# Side-chain swaps in a minibinder for a Kryptobacter protein

The target was the Por secretion system C-terminal sorting domain-containing protein from Kryptobacter tengchongensis.

Target sequence: MTPVVTSIKDQKSEIFPKDFEINVYPNPFNSTTNINVFLPIDSFLKIEIYNLLGQKIHNLVDEKLTQGSHKFLFSPGAIASGVYILKVEVTSKDEKNLKLMRKIVLIK

Starting minibinder: SLVDETKRRLNGTFNFHAEVASPTLRRKLRRIRDDGLRLLRKNRGKSDSTLRRILASAQAKLATAWLPAYDAAQAAAGGSAANQ

A model of the two together, with the target as the first chain:
Amino acid sequence: MTPVVTSIKDQKSEIFPKDFEINVYPNPFNSTTNINVFLPIDSFLKIEIYNLLGQKIHNLVDEKLTQGSHKFLFSPGAIASGVYILKVEVTSKDEKNLKLMRKIVLIK
Amino acid sequence: SLVDETKRRLNGTFNFHAEVASPTLRRKLRRIRDDGLRLLRKNRGKSDSTLRRILASAQAKLATAWLPAYDAAQAAAGGSAANQ
Repeated sequence: MTPVVTSIKDQKSEIFPKDFEINVYPNPFNSTTNINVFLPIDSFLKIEIYNLLGQKIHNLVDEKLTQGSHKFLFSPGAIASGVYILKVEVTSKDEKNLKLMRKIVLIK
Repeated sequence: SLVDETKRRLNGTFNFHAEVASPTLRRKLRRIRDDGLRLLRKNRGKSDSTLRRILASAQAKLATAWLPAYDAAQAAAGGSAANQ
């Protein structure tokens, strides 16, 4: 039996900053929406817009960003009202690929 | 060939929706894809418009399956409500 000295009670694992977050508002949107992203660490962020057939229609973000909050404006212009898919990929040296999709709805 | 192209496009739409799908949703998406592939094979040699219509129908079914299942799962978040 090897005693582990936890006498300090300060041995809880550190609580790290919040995990990756994404919020799209407004949704549905008429002409413009905000894509708000929180990066818990410096990361490469890719955000693309697809139609429901899986065809890419926009390349919105494709860059390395620092830890923290980032806001991107999406104004697709001359595309039809309908449902689209926001595909998000986040890569950092300490993270595996994070991949997710969000439904966004354009109502003109 | 057009049949090979439409099969490739159908698989592409399937792969896109399946990329983040749960195991349950993925099985449903696979059934829809397989049905579409079967129709494309059955109709090889038909006109371009016929094959493209079959492709479009299968792609729409994939998209429709993905959206309602995701929305329904979120709406039913009250799940194991009291196991009664």

All structures and changes in binding described here were computed, not measured.

## Trial 1: Thr24Glu

Thr24, in the binder's second helix, had no lasting contact with the target. With glutamate swapped in, the design was predicted to bind much like the start, which remained the running best. The pose shifted, but Glu24 found no partner either.

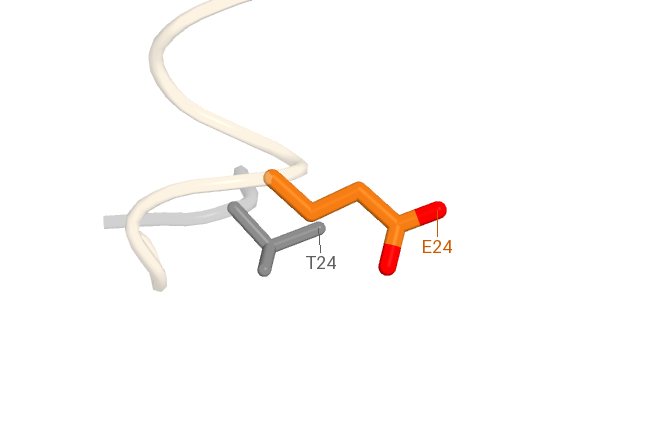
Thr24Glu, with the old binder laid onto the new pose and no target residue near enough to draw; close-ups show old side chains in gray, new ones in orange and target residues in blue. Throughout, dashed lines are the polar contacts of just the one model drawn; the text goes by what most predictions agree on, which may be fewer bonds.

## Trial 2: Phe16Lys

Phe16, in the first helix, rested against the target's Tyr50, Gly54, Ile85 and Met101. For the binder carrying lysine, predicted association was strongly disfavored, and the swap was dropped. The variant could not be placed reliably, probably because burying a charge in this largely nonpolar patch is costly.

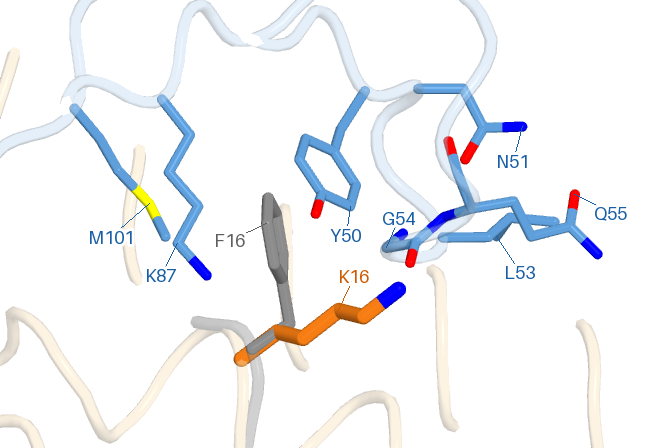
Phe16Lys laid onto the earlier pose, near target Tyr50, Gly54, Lys87 and Met101.

## Trial 3: Phe16Leu

The same ring, on the same patch, next became leucine. The computed verdict was an improved binder, the new running best. Leu16 kept the contacts with target Tyr50, Gly54, Ile85 and Met101 in a shifted pose. A nonaromatic hydrophobe apparently sufficed, though the contacts did not explain the gain.

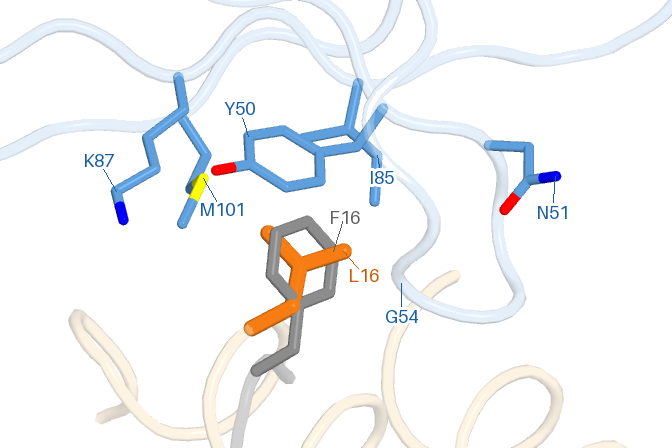
Phe16Leu among target Tyr50, Gly54, Ile85 and Met101.

## Trial 4: Thr13Lys

Thr13, in the first helix, lay against target Leu53 and hydrogen-bonded to its backbone. Swapping in lysine left a far weaker predicted binder, which was discarded. No dependable pose emerged. Threonine offers a hydroxyl and a methyl close to the helix, a short-range fit that lysine probably could not reproduce.

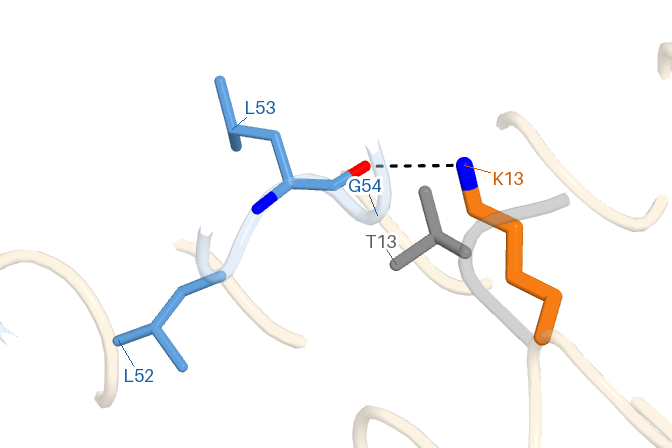
Thr13Lys beside target Leu52, Leu53 and Gly54.

## Trial 5: Ala63Trp/Ala81Asp

Ala63, in the third helix, grazed target Leu52, while Ala81, in the binder's tail, had no regular partner. With both swaps, modelled association was heavily disfavored, and neither was kept. The binder's placement became uncertain. Tryptophan may have overcrowded the space beside Leu52, but its effect could not be separated from the aspartate's.

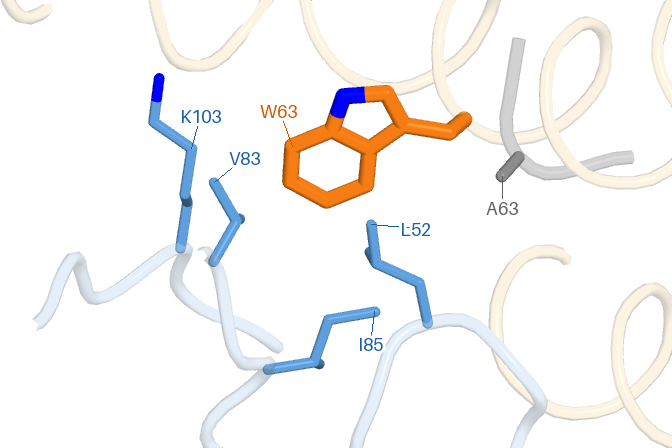
Ala63Trp near target Leu52, Val83, Ile85 and Lys103.

## Trial 6: Val20Thr

Val20, in the first helix, leaned on target Lys99 and Met101. The predicted verdict on threonine was an equivalent binder, so valine stayed. Thr20 met the same residues more lightly, its similar branched shape perhaps making the added polarity tolerable.

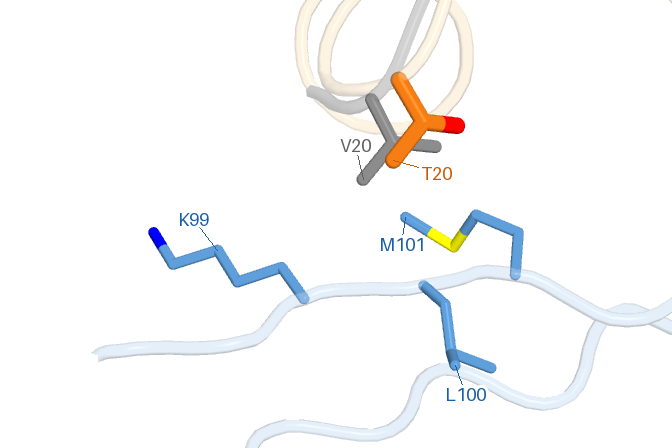
Val20Thr beside target Lys99, Leu100 and Met101.

## Trial 7: Gln84Trp

Gln84, the binder's last residue, made no persistent target contact. With tryptophan swapped in, the design ended up a stronger predicted binder and became the running best. Trp84 had no stable partner either, so the contacts left this gain unexplained.

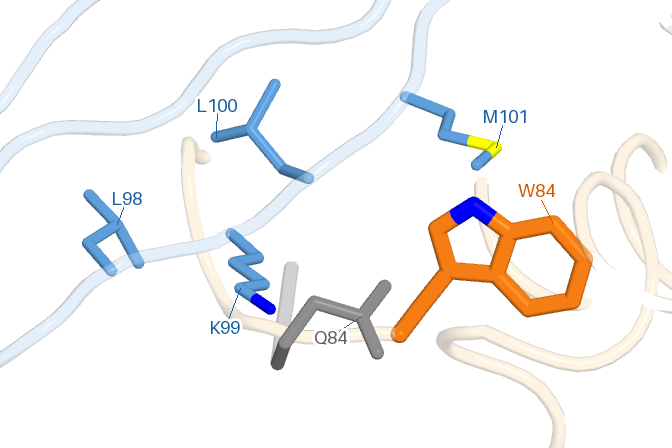
Gln84Trp near target Leu98, Lys99, Leu100 and Met101.

## Trial 8: Thr13Gly/Tyr70Trp/Asp71Ser

Thr13 held target Leu53. In the third helix, Tyr70 lay along target Arg102 and Lys103 and hydrogen-bonded to the latter's backbone, while Asp71 formed a salt bridge with that lysine. For the triple variant, predicted association was sharply disfavored, and the running best stood. No trustworthy pose remained. Altering several polar anchors at once was the likely cause, with no single swap isolated.

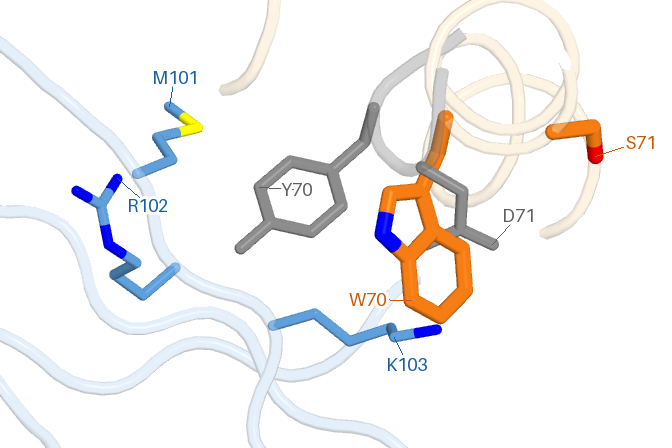
Tyr70Trp and Asp71Ser laid onto the earlier pose, with target Met101, Arg102 and Lys103.

## Trial 9: His17Phe/Ala77Asp

His17, in the first helix, hydrogen-bonded to the backbone of target Leu52; Ala77, in the third, had no lasting contact. The computed verdict was an improved binder, and both swaps were carried forward.

Phe17 nestled against Leu52, Asp77 stayed free, and the binder's Trp84 gained a backbone-to-backbone hydrogen bond with target Met101. Nonpolar contact with the leucine and a better secured tail may both have helped, but neither swap could be credited alone.

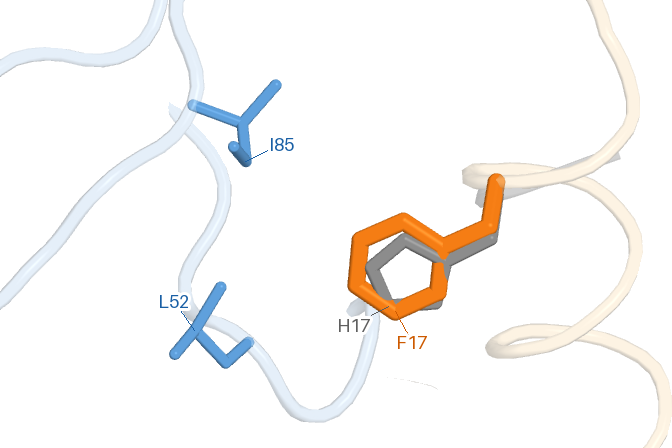
His17Phe beside target Leu52 and Ile85.

## Trial 10: Ala73Glu

Ala73, in the third helix, had no regular target partner. Swapping in glutamate produced a far weaker predicted binder, so alanine stayed. Glu73 did not engage the target either, yet the bond between binder Trp84 and target Met101 disappeared. The larger, charged side chain may have disturbed the tail indirectly.

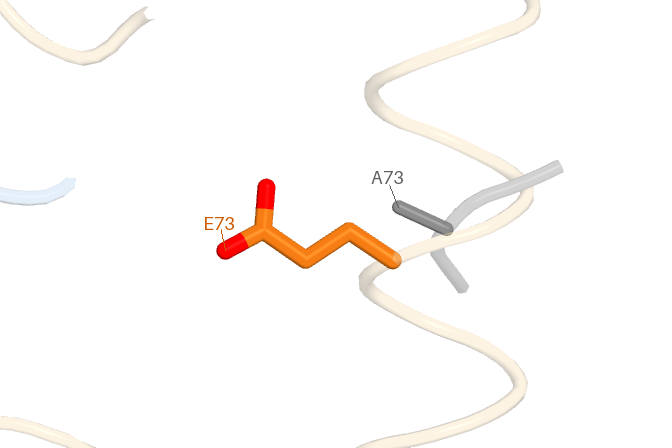
Ala73Glu, with no target residue close enough to show.

## Trial 11: Leu16Phe/Ser57Asp/Ala73Glu

Leu16 now touched target Tyr50, Gly54 and Met101, while Ser57 and Ala73, in the third helix, lacked stable contacts. For the binder carrying all three swaps, modelled association was disfavored relative to the running best, and the set was dropped.

Phe16 added contact with target Ile85, but the pose shifted. The binder's Tyr70 lost its hold on target Arg102 and Lys103, while its Leu67 reached Lys103. Ala73Glu, damaging alone, was a plausible contributor.

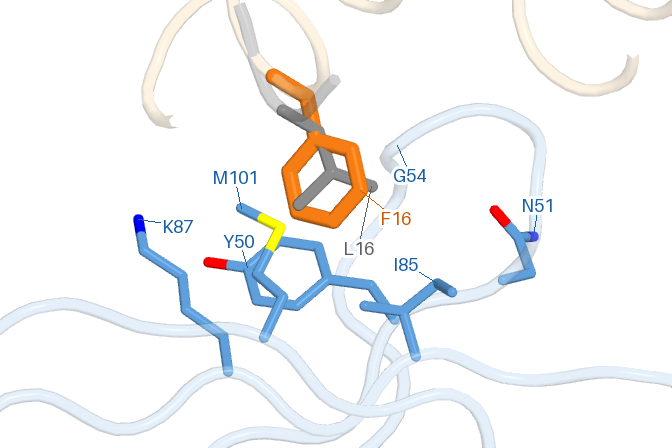
Leu16Phe among target Tyr50, Gly54, Ile85 and Met101.

## Trial 12: Gly45Asn

Gly45 sat in a binder loop without engaging the target. The predicted verdict on asparagine was an equivalent binder, leaving the running best unchanged. Asn45 also stayed out of the interface, which probably explained the indifference.

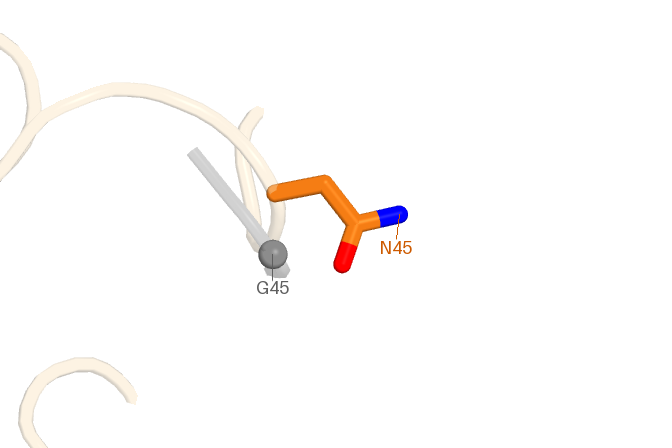
Gly45Asn, with no target residue within drawing range.

## Trial 13: Phe17Ile/Ala81Gly

Phe17 rested on target Leu52, and Ala81 by now brushed target Arg102. With both swapped, the design ended up a much weaker predicted binder and was set aside.

Ile17 left Leu52 and only skimmed target Met101, while Gly81 lightly met target Leu100, Met101 and Arg102. Binder Leu16 lost target Gly54, and Trp84 traded its backbone bond with Met101 for packing against it. Isoleucine may have lacked the ring's reach, or glycine may have loosened the tail.

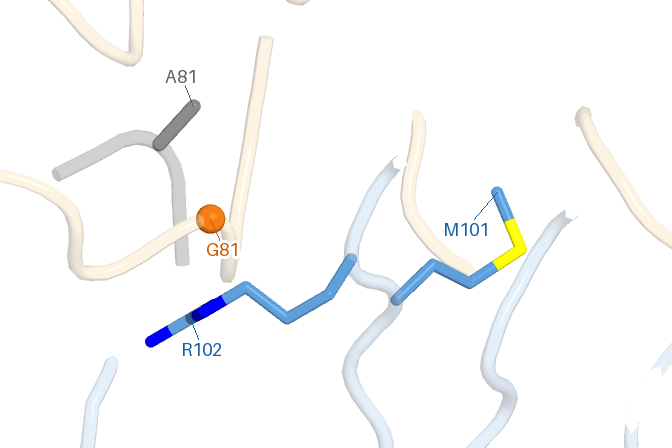
Ala81Gly near target Met101 and Arg102.

## Trial 14: Gln59Val

Gln59, in the third helix, lay against target Leu53. For the valine variant, predicted association was disfavored, and glutamine was retained. Val59 still met Leu53, and binder Thr13 even gained contact with target Gly54, so the contacts did not explain the loss. Valine's poorer fit to helices was one possibility.

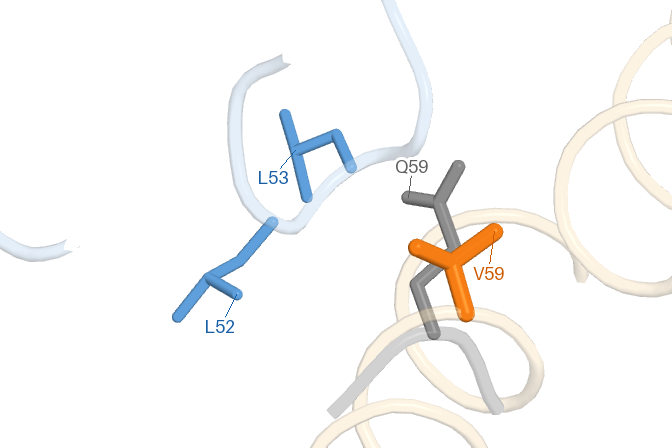
Gln59Val beside target Leu52 and Leu53.

## Trial 15: Leu16Phe/Gln74Met/Asn83Gln

Leu16 touched target Tyr50, Gly54 and Met101; Gln74, in the third helix, had no steady partner; and Asn83, in the tail, grazed target Lys99. The computed verdict was an improved binder, and all three swaps entered the running best.

Phe16 again reached target Ile85, and Met74 settled against target Arg102. Gln83 had no lasting contact, and binder Val20 lost Lys99. Methionine's flexible, nonpolar chain may suit the hydrocarbon stretch of an arginine, although this trial did not isolate it.

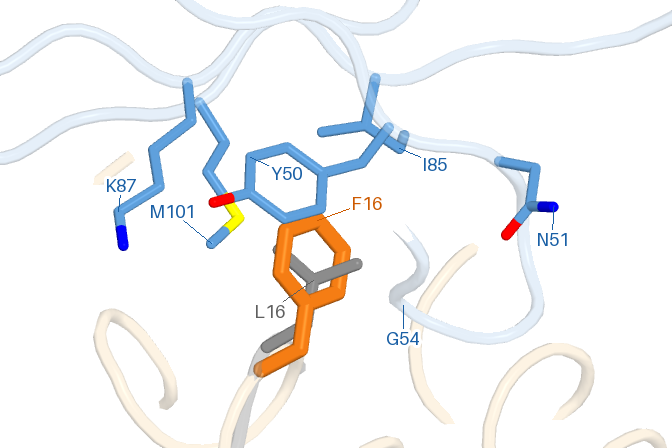
Leu16Phe with target Tyr50, Gly54, Ile85, Lys87 and Met101.

## Trial 16: Met74Thr

Met74 lay against target Arg102. Swapping in threonine left a far weaker predicted binder, so methionine stayed. Thr74 fell out of contact, and binder Trp84 lost its backbone hydrogen bonds to target Met101 and Arg102. This single swap suggested that methionine's reach supported both the local contact and the tail's position.

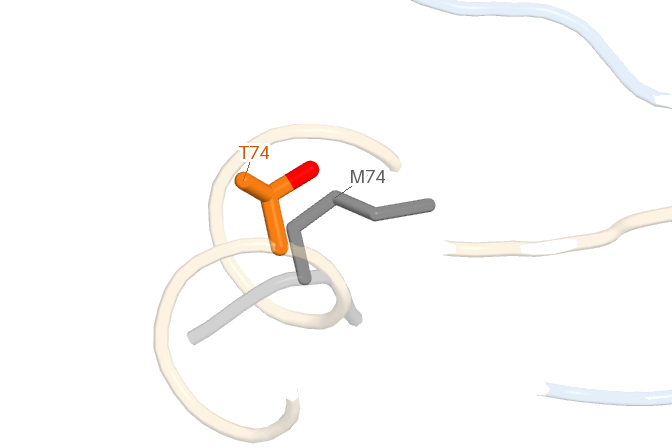
Met74Thr, with the old binder laid onto the new pose and no target residue near enough to draw.

## Trial 17: Gln59Lys

Gln59, still against target Leu53, this time became lysine. Modelled association was strongly disfavored relative to the running best, and the swap was rejected. Lys59 kept the contact, but binder Thr13 no longer packed against Leu53. Lysine may have unsettled that shared site; as with valine, merely touching the leucine was not enough.

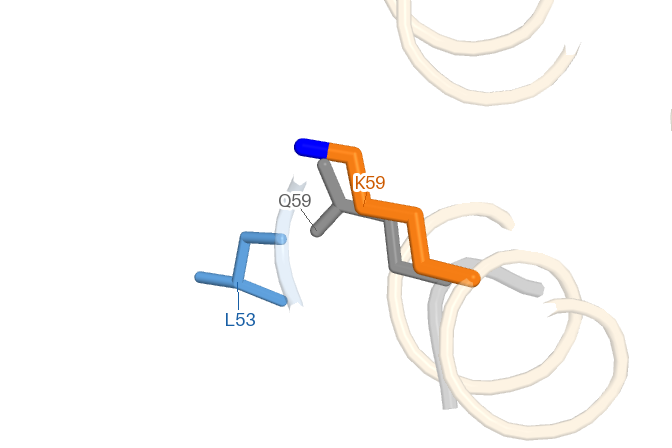
Gln59Lys beside target Leu53.

## Trial 18: Ala63Asn/Met74Ile

Ala63 brushed target Leu52, and Met74 rested on target Arg102. The predicted verdict on this pair of swaps was an impaired binder, and neither was kept. Asn63 gained a hydrogen bond to the Leu52 backbone, but Ile74 only skimmed Arg102, and binder Trp84 lost its backbone bonds. The new bond apparently did not offset those losses.

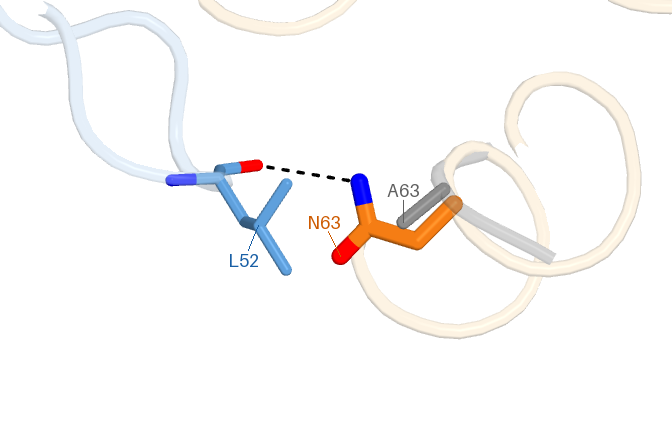
Ala63Asn beside target Leu52, with the old binder laid onto the new pose.

## Trial 19: Phe17Tyr/Ala56Asp/Met74Gln

Phe17 contacted target Leu52 and Met74 contacted target Arg102, while Ala56, in the third helix, had no regular partner. With all three swapped, the design ended up a far weaker predicted binder, and the running best stood.

In a shifted pose, Tyr17 hydrogen-bonded to the Leu52 backbone and met target Ile85, which binder Trp66 lost. Asp56 stayed free, Gln74 only grazed Arg102, and the tail's backbone bonds vanished again. Disruption near either position 17 or 74 could have been responsible.

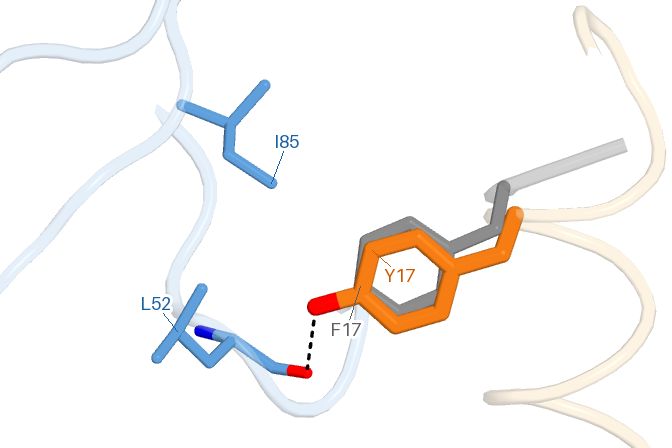
Phe17Tyr beside target Leu52 and Ile85.

## The overall best design

The design from trial 15 finished best, with a confidently modelled interface and far better predicted binding than the start. It carried His17Phe/Gln74Met/Ala77Asp/Asn83Gln/Gln84Trp, position 16 having returned to phenylalanine.

Final sequence: SLVDETKRRLNGTFNFFAEVASPTLRRKLRRIRDDGLRLLRKNRGKSDSTLRRILASAQAKLATAWLPAYDAAMAADGGSAAQW

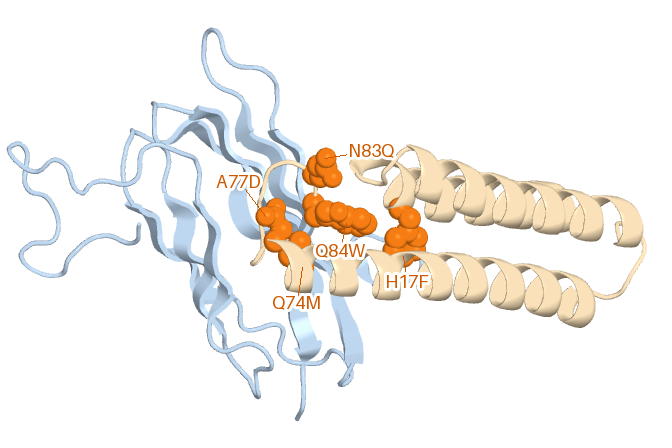
The final complex, with the target in pale blue, the binder in pale orange and side chains that differ from the start as orange spheres.

## What this target wants from a binder

The predictions favored nonpolar cover for the target's Tyr50, Leu52, Ile85 and Met101. On the binder, that meant phenylalanine or leucine at 16, phenylalanine at 17 and a small branched residue at 20, supported by Trp66 and Leu67. Target Leu53 was best served by Thr13, with its hydrogen bond, and Gln59.

The target's basic residues were met with both charge and packing. Binder Glu19 paired with Lys87 and Lys99, and binder Asp71 with Lys103, while Tyr70 lay along Arg102 and Lys103, though none of these binder residues was tested alone. Long, nonpolar methionine was favored at 74: every variant that replaced it lost the tail's backbone bonds to target Met101 and Arg102. Tryptophan was favored over glutamine at the tail's end.

The predictions argued against lysine at binder positions 13, 16 and 59, valine at 59, glutamate at 73 and threonine at 74. Enlarging Ala63 also looked risky, although it was only tried alongside other swaps.